# Minibinder mutations against Fe2+ transport system protein A

Target, Fe2+ transport system protein A from Eubacteriales: MMTLDKVRRGDMIKIVSIGSAGIKENALRMGINEGAVLTCAEVIPAGPVVLGKHRQEIAIGRNLARSINVELLARVGEARSVNSKLSGEPC

Starting 87-residue minibinder: GMRIMFLDDDGLMIKIEEDGDKVSMRVEINGRPKAEAEGGKGVEIEIDSPKKKRKLKSYIEIMMRRSPKIREFLEKLKMRIYLKKSQ

The binder's first strand paired with the target's backbone from R55 to G61, beside a helical face bearing target N26, R29 and M30. The binder's helix covered target I44 and P48, and its R66 formed salt bridges with target E42 and E57. All structures, and every gain, loss or neutral effect reported here, were computational estimates rather than measurements.

## Candidate 1

With R3W, M5W, D8I and Y59T, the modelled interface deteriorated. Both first-strand tryptophans lost their predecessors' backbone hydrogen bonds, and the helix's T59 lost contact with target P48. The binder shifted, perhaps to accommodate the bulky rings.

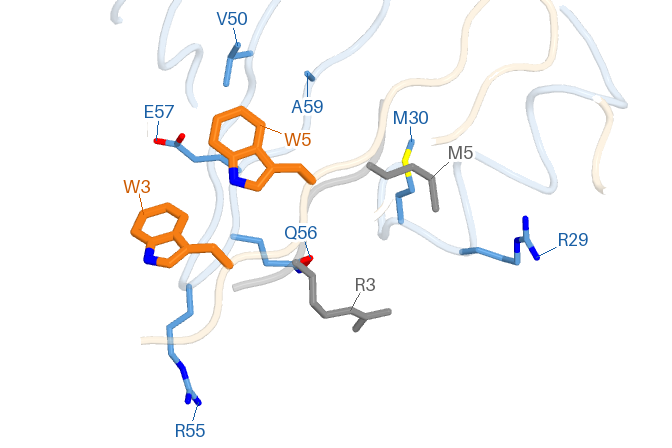
M5W and R3W near target M30, Q56 and E57, with old side chains gray, new ones orange and target residues blue. Throughout, dashed lines are the polar contacts of just the one model drawn; a bond that most other predictions lack is treated as absent in the text.

## Candidate 2

M2L, D8E and R66G were expected to reduce affinity sharply. No reliable binding arrangement emerged. Glycine could not supply R66's salt bridges and tends to destabilize helices, making it a plausible cause.

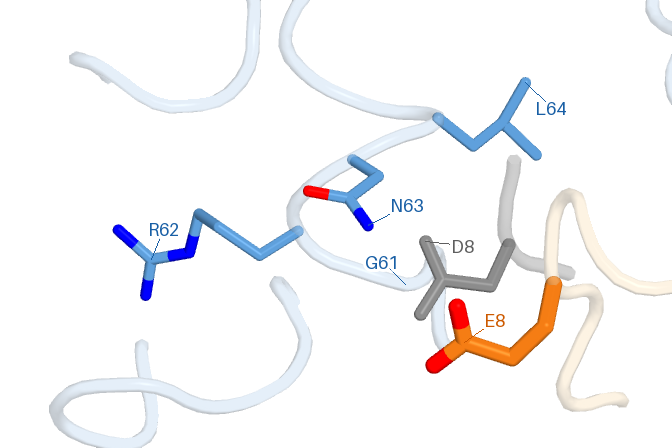
D8E near target G61, N63 and L64.

## Candidate 3

M2L, M5S, S58M and Y59F improved the modelled interface and gave a new running best. In the first strand, L2 rested against target R55, while the smaller S5 preserved backbone pairing. In the helix, M58 reached target G47 and P48, and F59 met target A59. The added nonpolar contact may have helped.

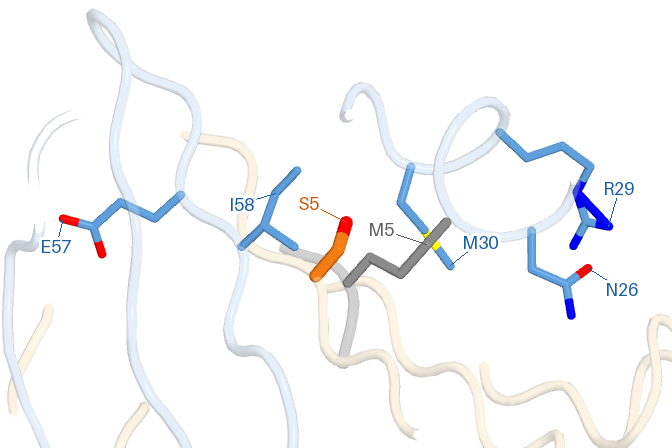
M5S near target N26, M30 and E57.

## Candidate 4

G1S and F6A were expected to enhance affinity, and both were carried forward. Binder position 1 still only grazed target R55. Alanine gave up most of F6's contacts, but the binder's F59 now reached target P48, suggesting that a small strand residue left room for the helix.

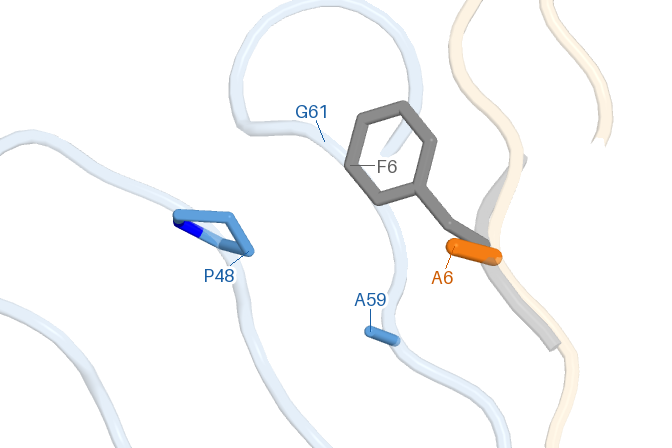
F6A near target P48, A59 and G61.

## Candidate 5

S5A, L7I, M13V and K15E left the modelled interface about as good as the running best. I7 touched more of the target's helical face, and E15 on the second strand formed a salt bridge with target R29. Losses elsewhere, A5 from target I58 and V13 from target N26, may have offset this.

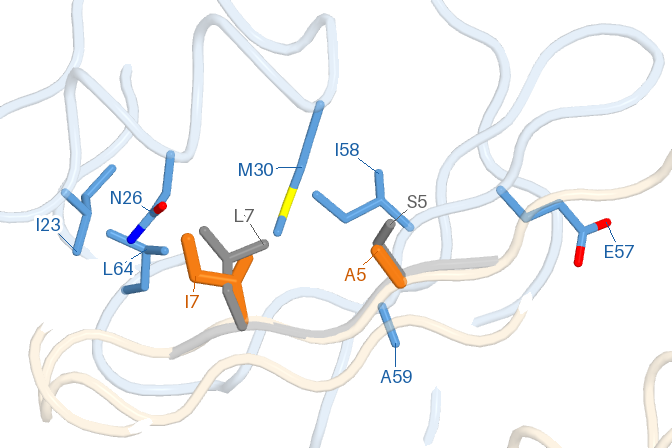
L7I and S5A near target I23, M30 and I58.

## Candidate 6

Predicted affinity was essentially unchanged by I4L and M13V. L4 lay against target E57 as isoleucine had. V13 lost target N26 but kept a hydrophobic contact with target M30, which apparently sufficed.

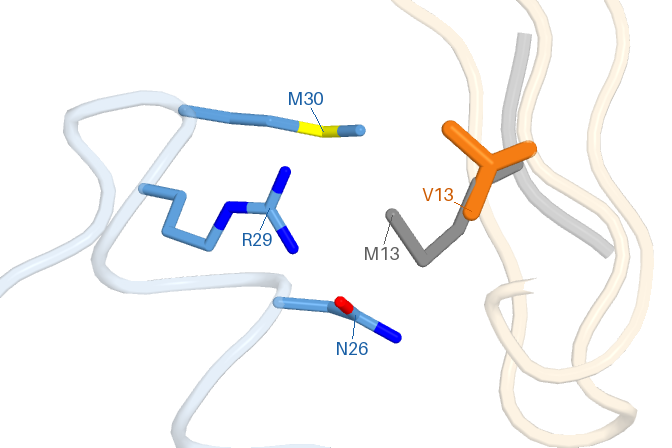
M13V near target N26 and M30.

## Candidate 7

The modelled interface deteriorated greatly with D9L and M13S. The loop's L9 retained contact with target N63 and L64, but S13 scarcely reached target M30, and binder K15 lost it too. Poorer coverage of that methionine, or the loop's lost charge, could have been responsible.

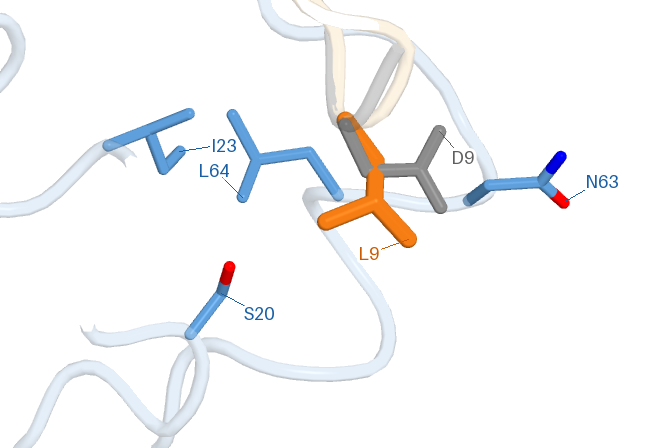
D9L near target N63 and L64.

## Candidate 8

I4Y, L7V, M13R and R65Q were expected to reduce affinity. The shorter V7 no longer reached target N26 or A27, and the neutral Q65 lost the helix's second salt bridge to target E42. A hydrogen bond from R13 to target N26 apparently did not compensate.

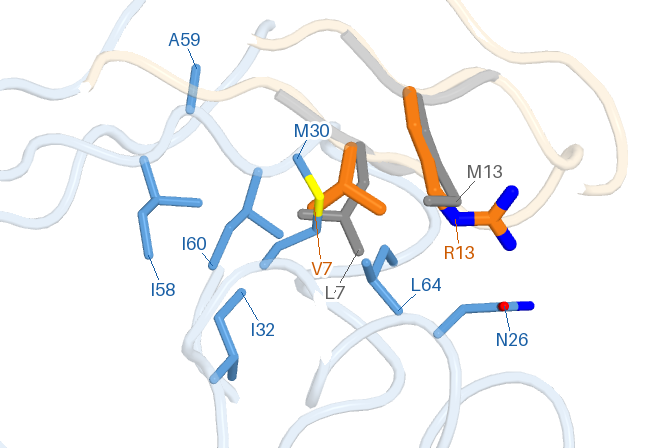
L7V and M13R near target N26, M30 and L64.

## Candidate 9

A6L and G31E made the modelled interface much worse. L6 returned bulk beside target A59, while the loop's E31 brought negative charge near target E25. Binder L2, S5 and M13 each lost a contact, possibly through crowding or repulsion.

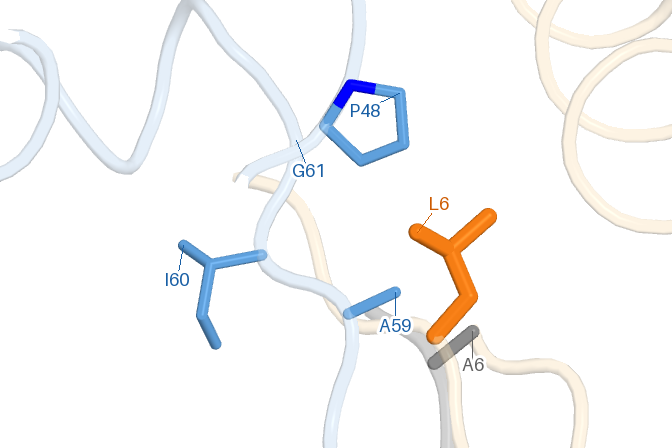
A6L near target P48 and A59.

## Candidate 10

Predicted affinity fell steeply with A6E, E28K, I62V and R66F. The binder could not be placed reliably. The mutations removed the charges that had paired with target R29, E42 and E57, and introduced an acid beside a nonpolar patch; any of these could have mattered.

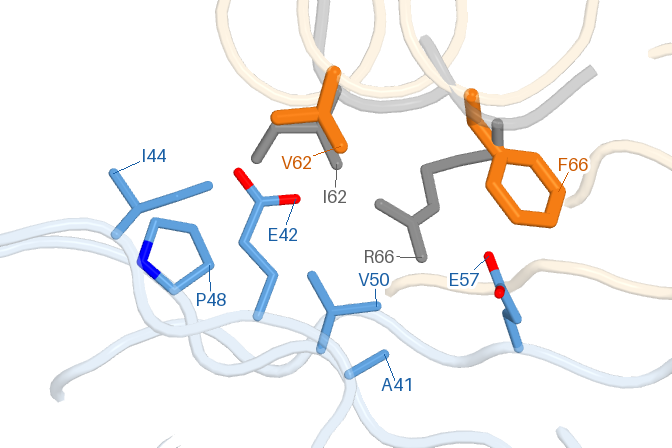
R66F and I62V, overlaid on the earlier design's pose, near target E42, I44 and E57.

## Candidate 11

With A6I and D9E, the modelled interface deteriorated. I6 pressed against target A59, and E9 gained a hydrogen bond to target N63. However, binder D8 lost its hold on target G61 and L64, and S5 left target I58, suggesting that the strand sat less well.

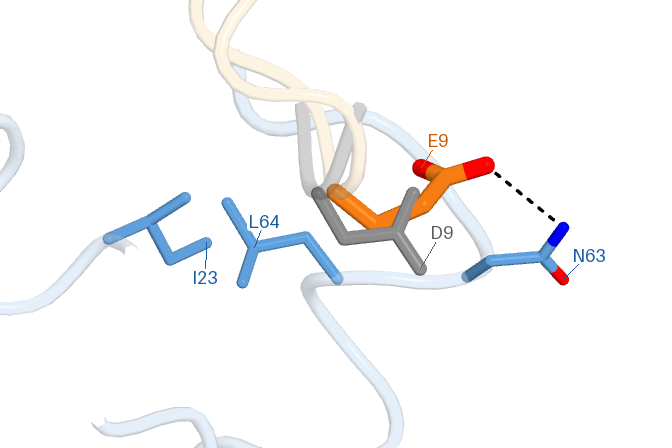
D9E near target N63 and L64.

## Candidate 12

S1N, I14M and M58R were expected to reduce affinity. Positions 1 and 14 contributed little contact before or after. R58 stayed against target P48 and hydrogen-bonded to the target's A46 backbone, yet binder L2, S5 and M13 lost contacts. The cause was unclear.

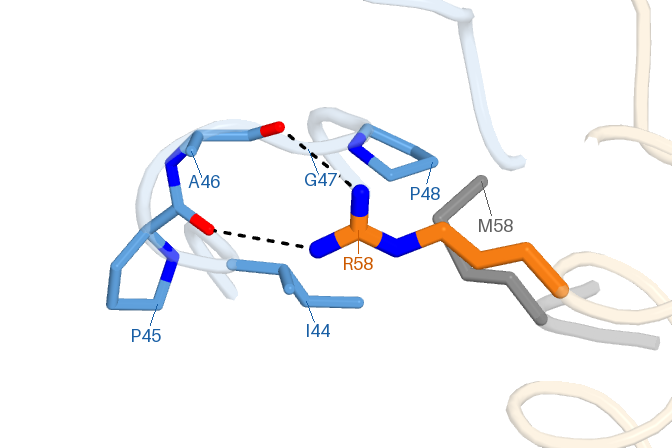
M58R near target A46 and P48.

## Candidate 13

D8V, D9E and E28Q caused a large deterioration in the modelled interface. The strand pairing slipped by one residue, with binder I4, A6 and V8 taking over the backbone bonds. E9 drifted from target N63 and L64, and the uncharged Q28 on the third strand lost the salt bridge to target R29.

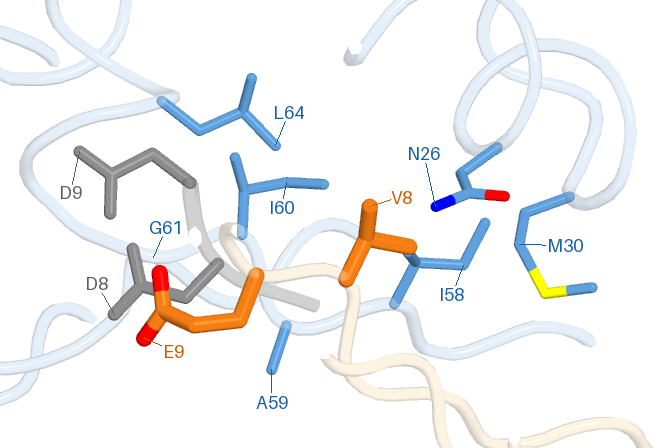
D8V and D9E, with the old binder overlaid on the new pose, near target A59, G61 and L64.

## Candidate 14

A6T, M13L, K15Y and R66M were expected to reduce affinity substantially. T6 met target A59, but L13 lost target N26 and Y15 lost target M30. M66 traded its salt bridges for contact with target V50, and binder R65 also let go of target E42, probably a costly exchange.

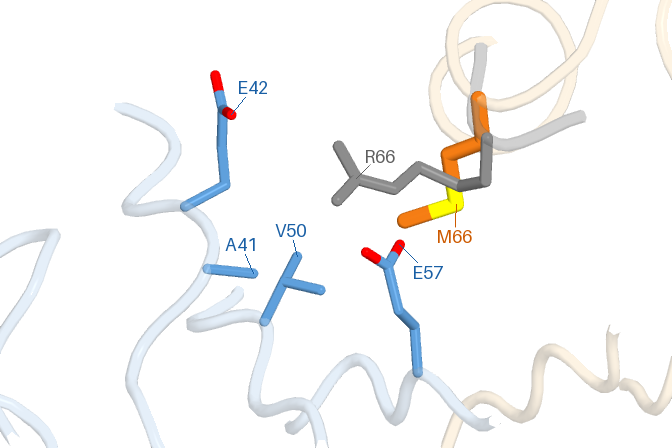
R66M near target E42, V50 and E57.

## Candidate 15

The modelled interface held steady with L2V, R3K and L7I. K3 kept the bonds to target R55 and E57, which depended on backbone atoms. V2 only brushed target R55, and I7 exchanged target A27 for I23.

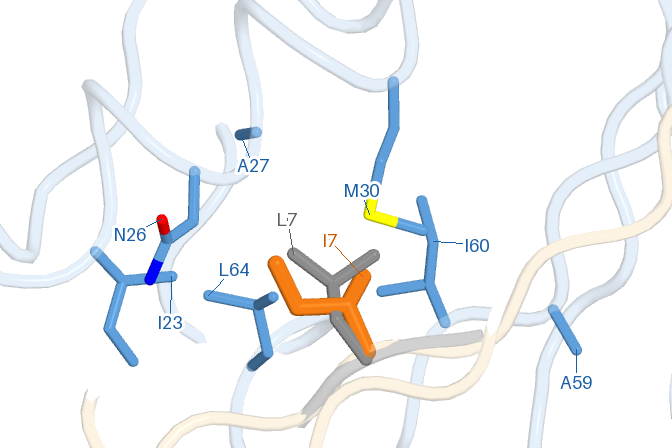
L7I near target I23, N26 and A27.

## Candidate 16

R3E, M13E and R66I lowered predicted affinity. E3 added a hydrogen bond to target Q56, and E13 paired with target R29, but only as binder E28 lost that partner. I66 touched target E57 without balancing its charge, a likely penalty.

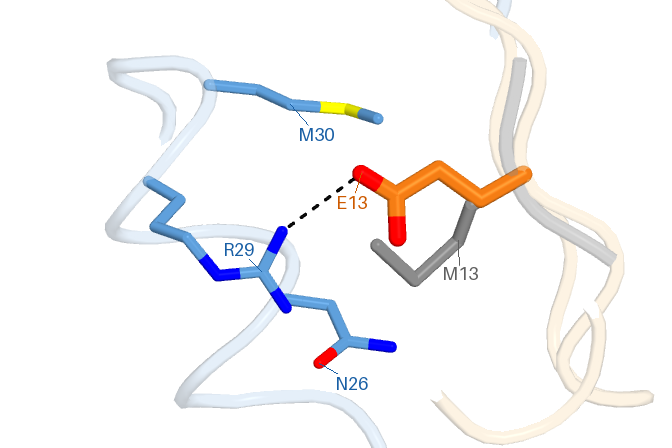
M13E near target R29 and M30.

## Candidate 17

With E28A, F59L and R66L, the modelled interface deteriorated severely. No dependable pose was found. The binder had lost charged partners on both flanks of the site, plus the ring covering target P48, and these effects could not be separated.

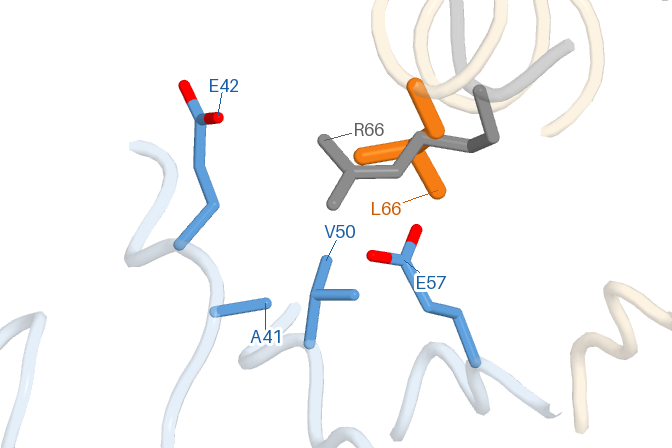
R66L near target E42 and E57.

## Candidate 18

I4L, M13V and N30D had no appreciable effect on predicted affinity. L4 and V13 behaved as in candidate 6. Binder loop position 30 made no lasting target contact as either residue, which probably explained its tolerance.

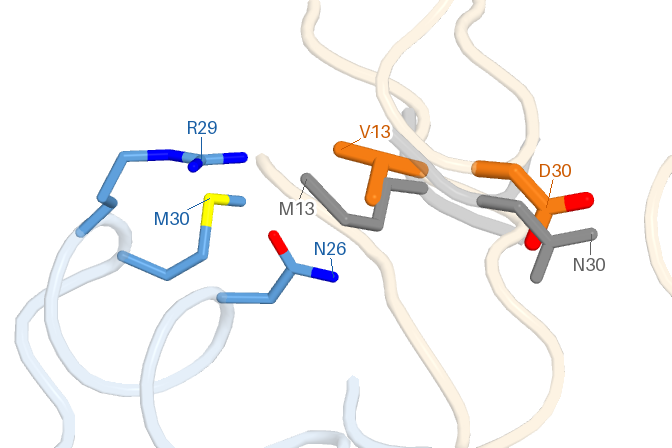
M13V and N30D near target N26, R29 and M30.

## Candidate 19

L7I, D10L and G31N improved the modelled interface and became the running best. I7 added hydrophobic contact with target I58 and I60, while the loop's N31 hydrogen-bonded to target N26 and R29. L10 stayed clear of the target, and binder D8 lost its contacts. Since L7I had appeared in neutral candidates, N31 was a plausible contributor, though it was never tested alone.

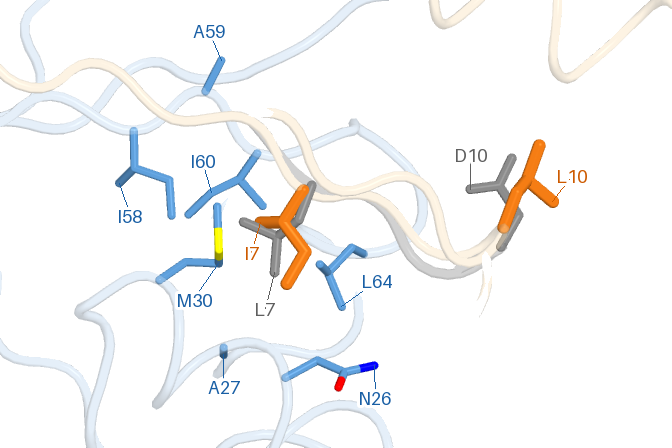
L7I and D10L near target N26, I58 and I60.

## What the predictions favored

Candidate 19 was best overall, with a modelled interface far better than the start. It carried G1S, M2L, M5S, F6A, L7I, D10L, G31N, S58M and Y59F.

Final sequence: SLRISAIDDLGLMIKIEEDGDKVSMRVEINNRPKAEAEGGKGVEIEIDSPKKKRKLKMFIEIMMRRSPKIREFLEKLKMRIYLKKSQ

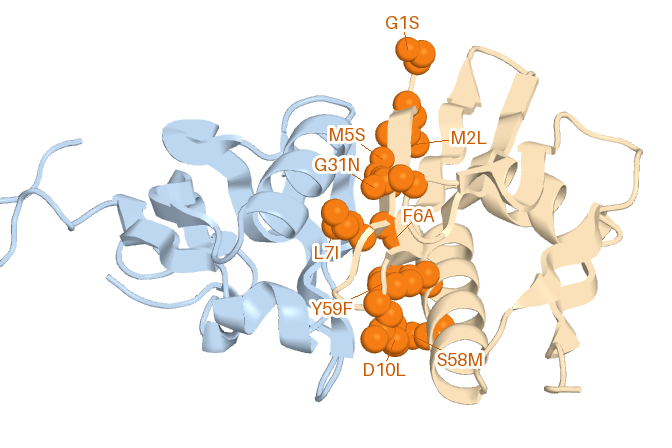
The final complex, with the target pale blue, the binder pale orange and side chains differing from the start as orange spheres.

Because mutations came in groups, individual preferences remained inferences. The predictions favored backbone pairing from binder positions 3, 5 and 7 to target R55, E57, A59 and G61. Small side chains suited positions 5 and 6, and isoleucine or leucine suited position 7. Binder M58, F59 and I62 gave nonpolar cover around target P48 and I44, while methionine or valine at 13 covered target M30.

Around this core, the predictions favored binder R65 and R66 facing the target's acidic E42 and E57, binder E28 opposite target R29, and neutral, polar N31 beside target N26 and R29. Changes to avoid were those seen only in poorer candidates: replacing binder D8, D9, E28, R65 or R66, enlarging A6, putting tryptophan at 3 and 5, or placing an acid at 31.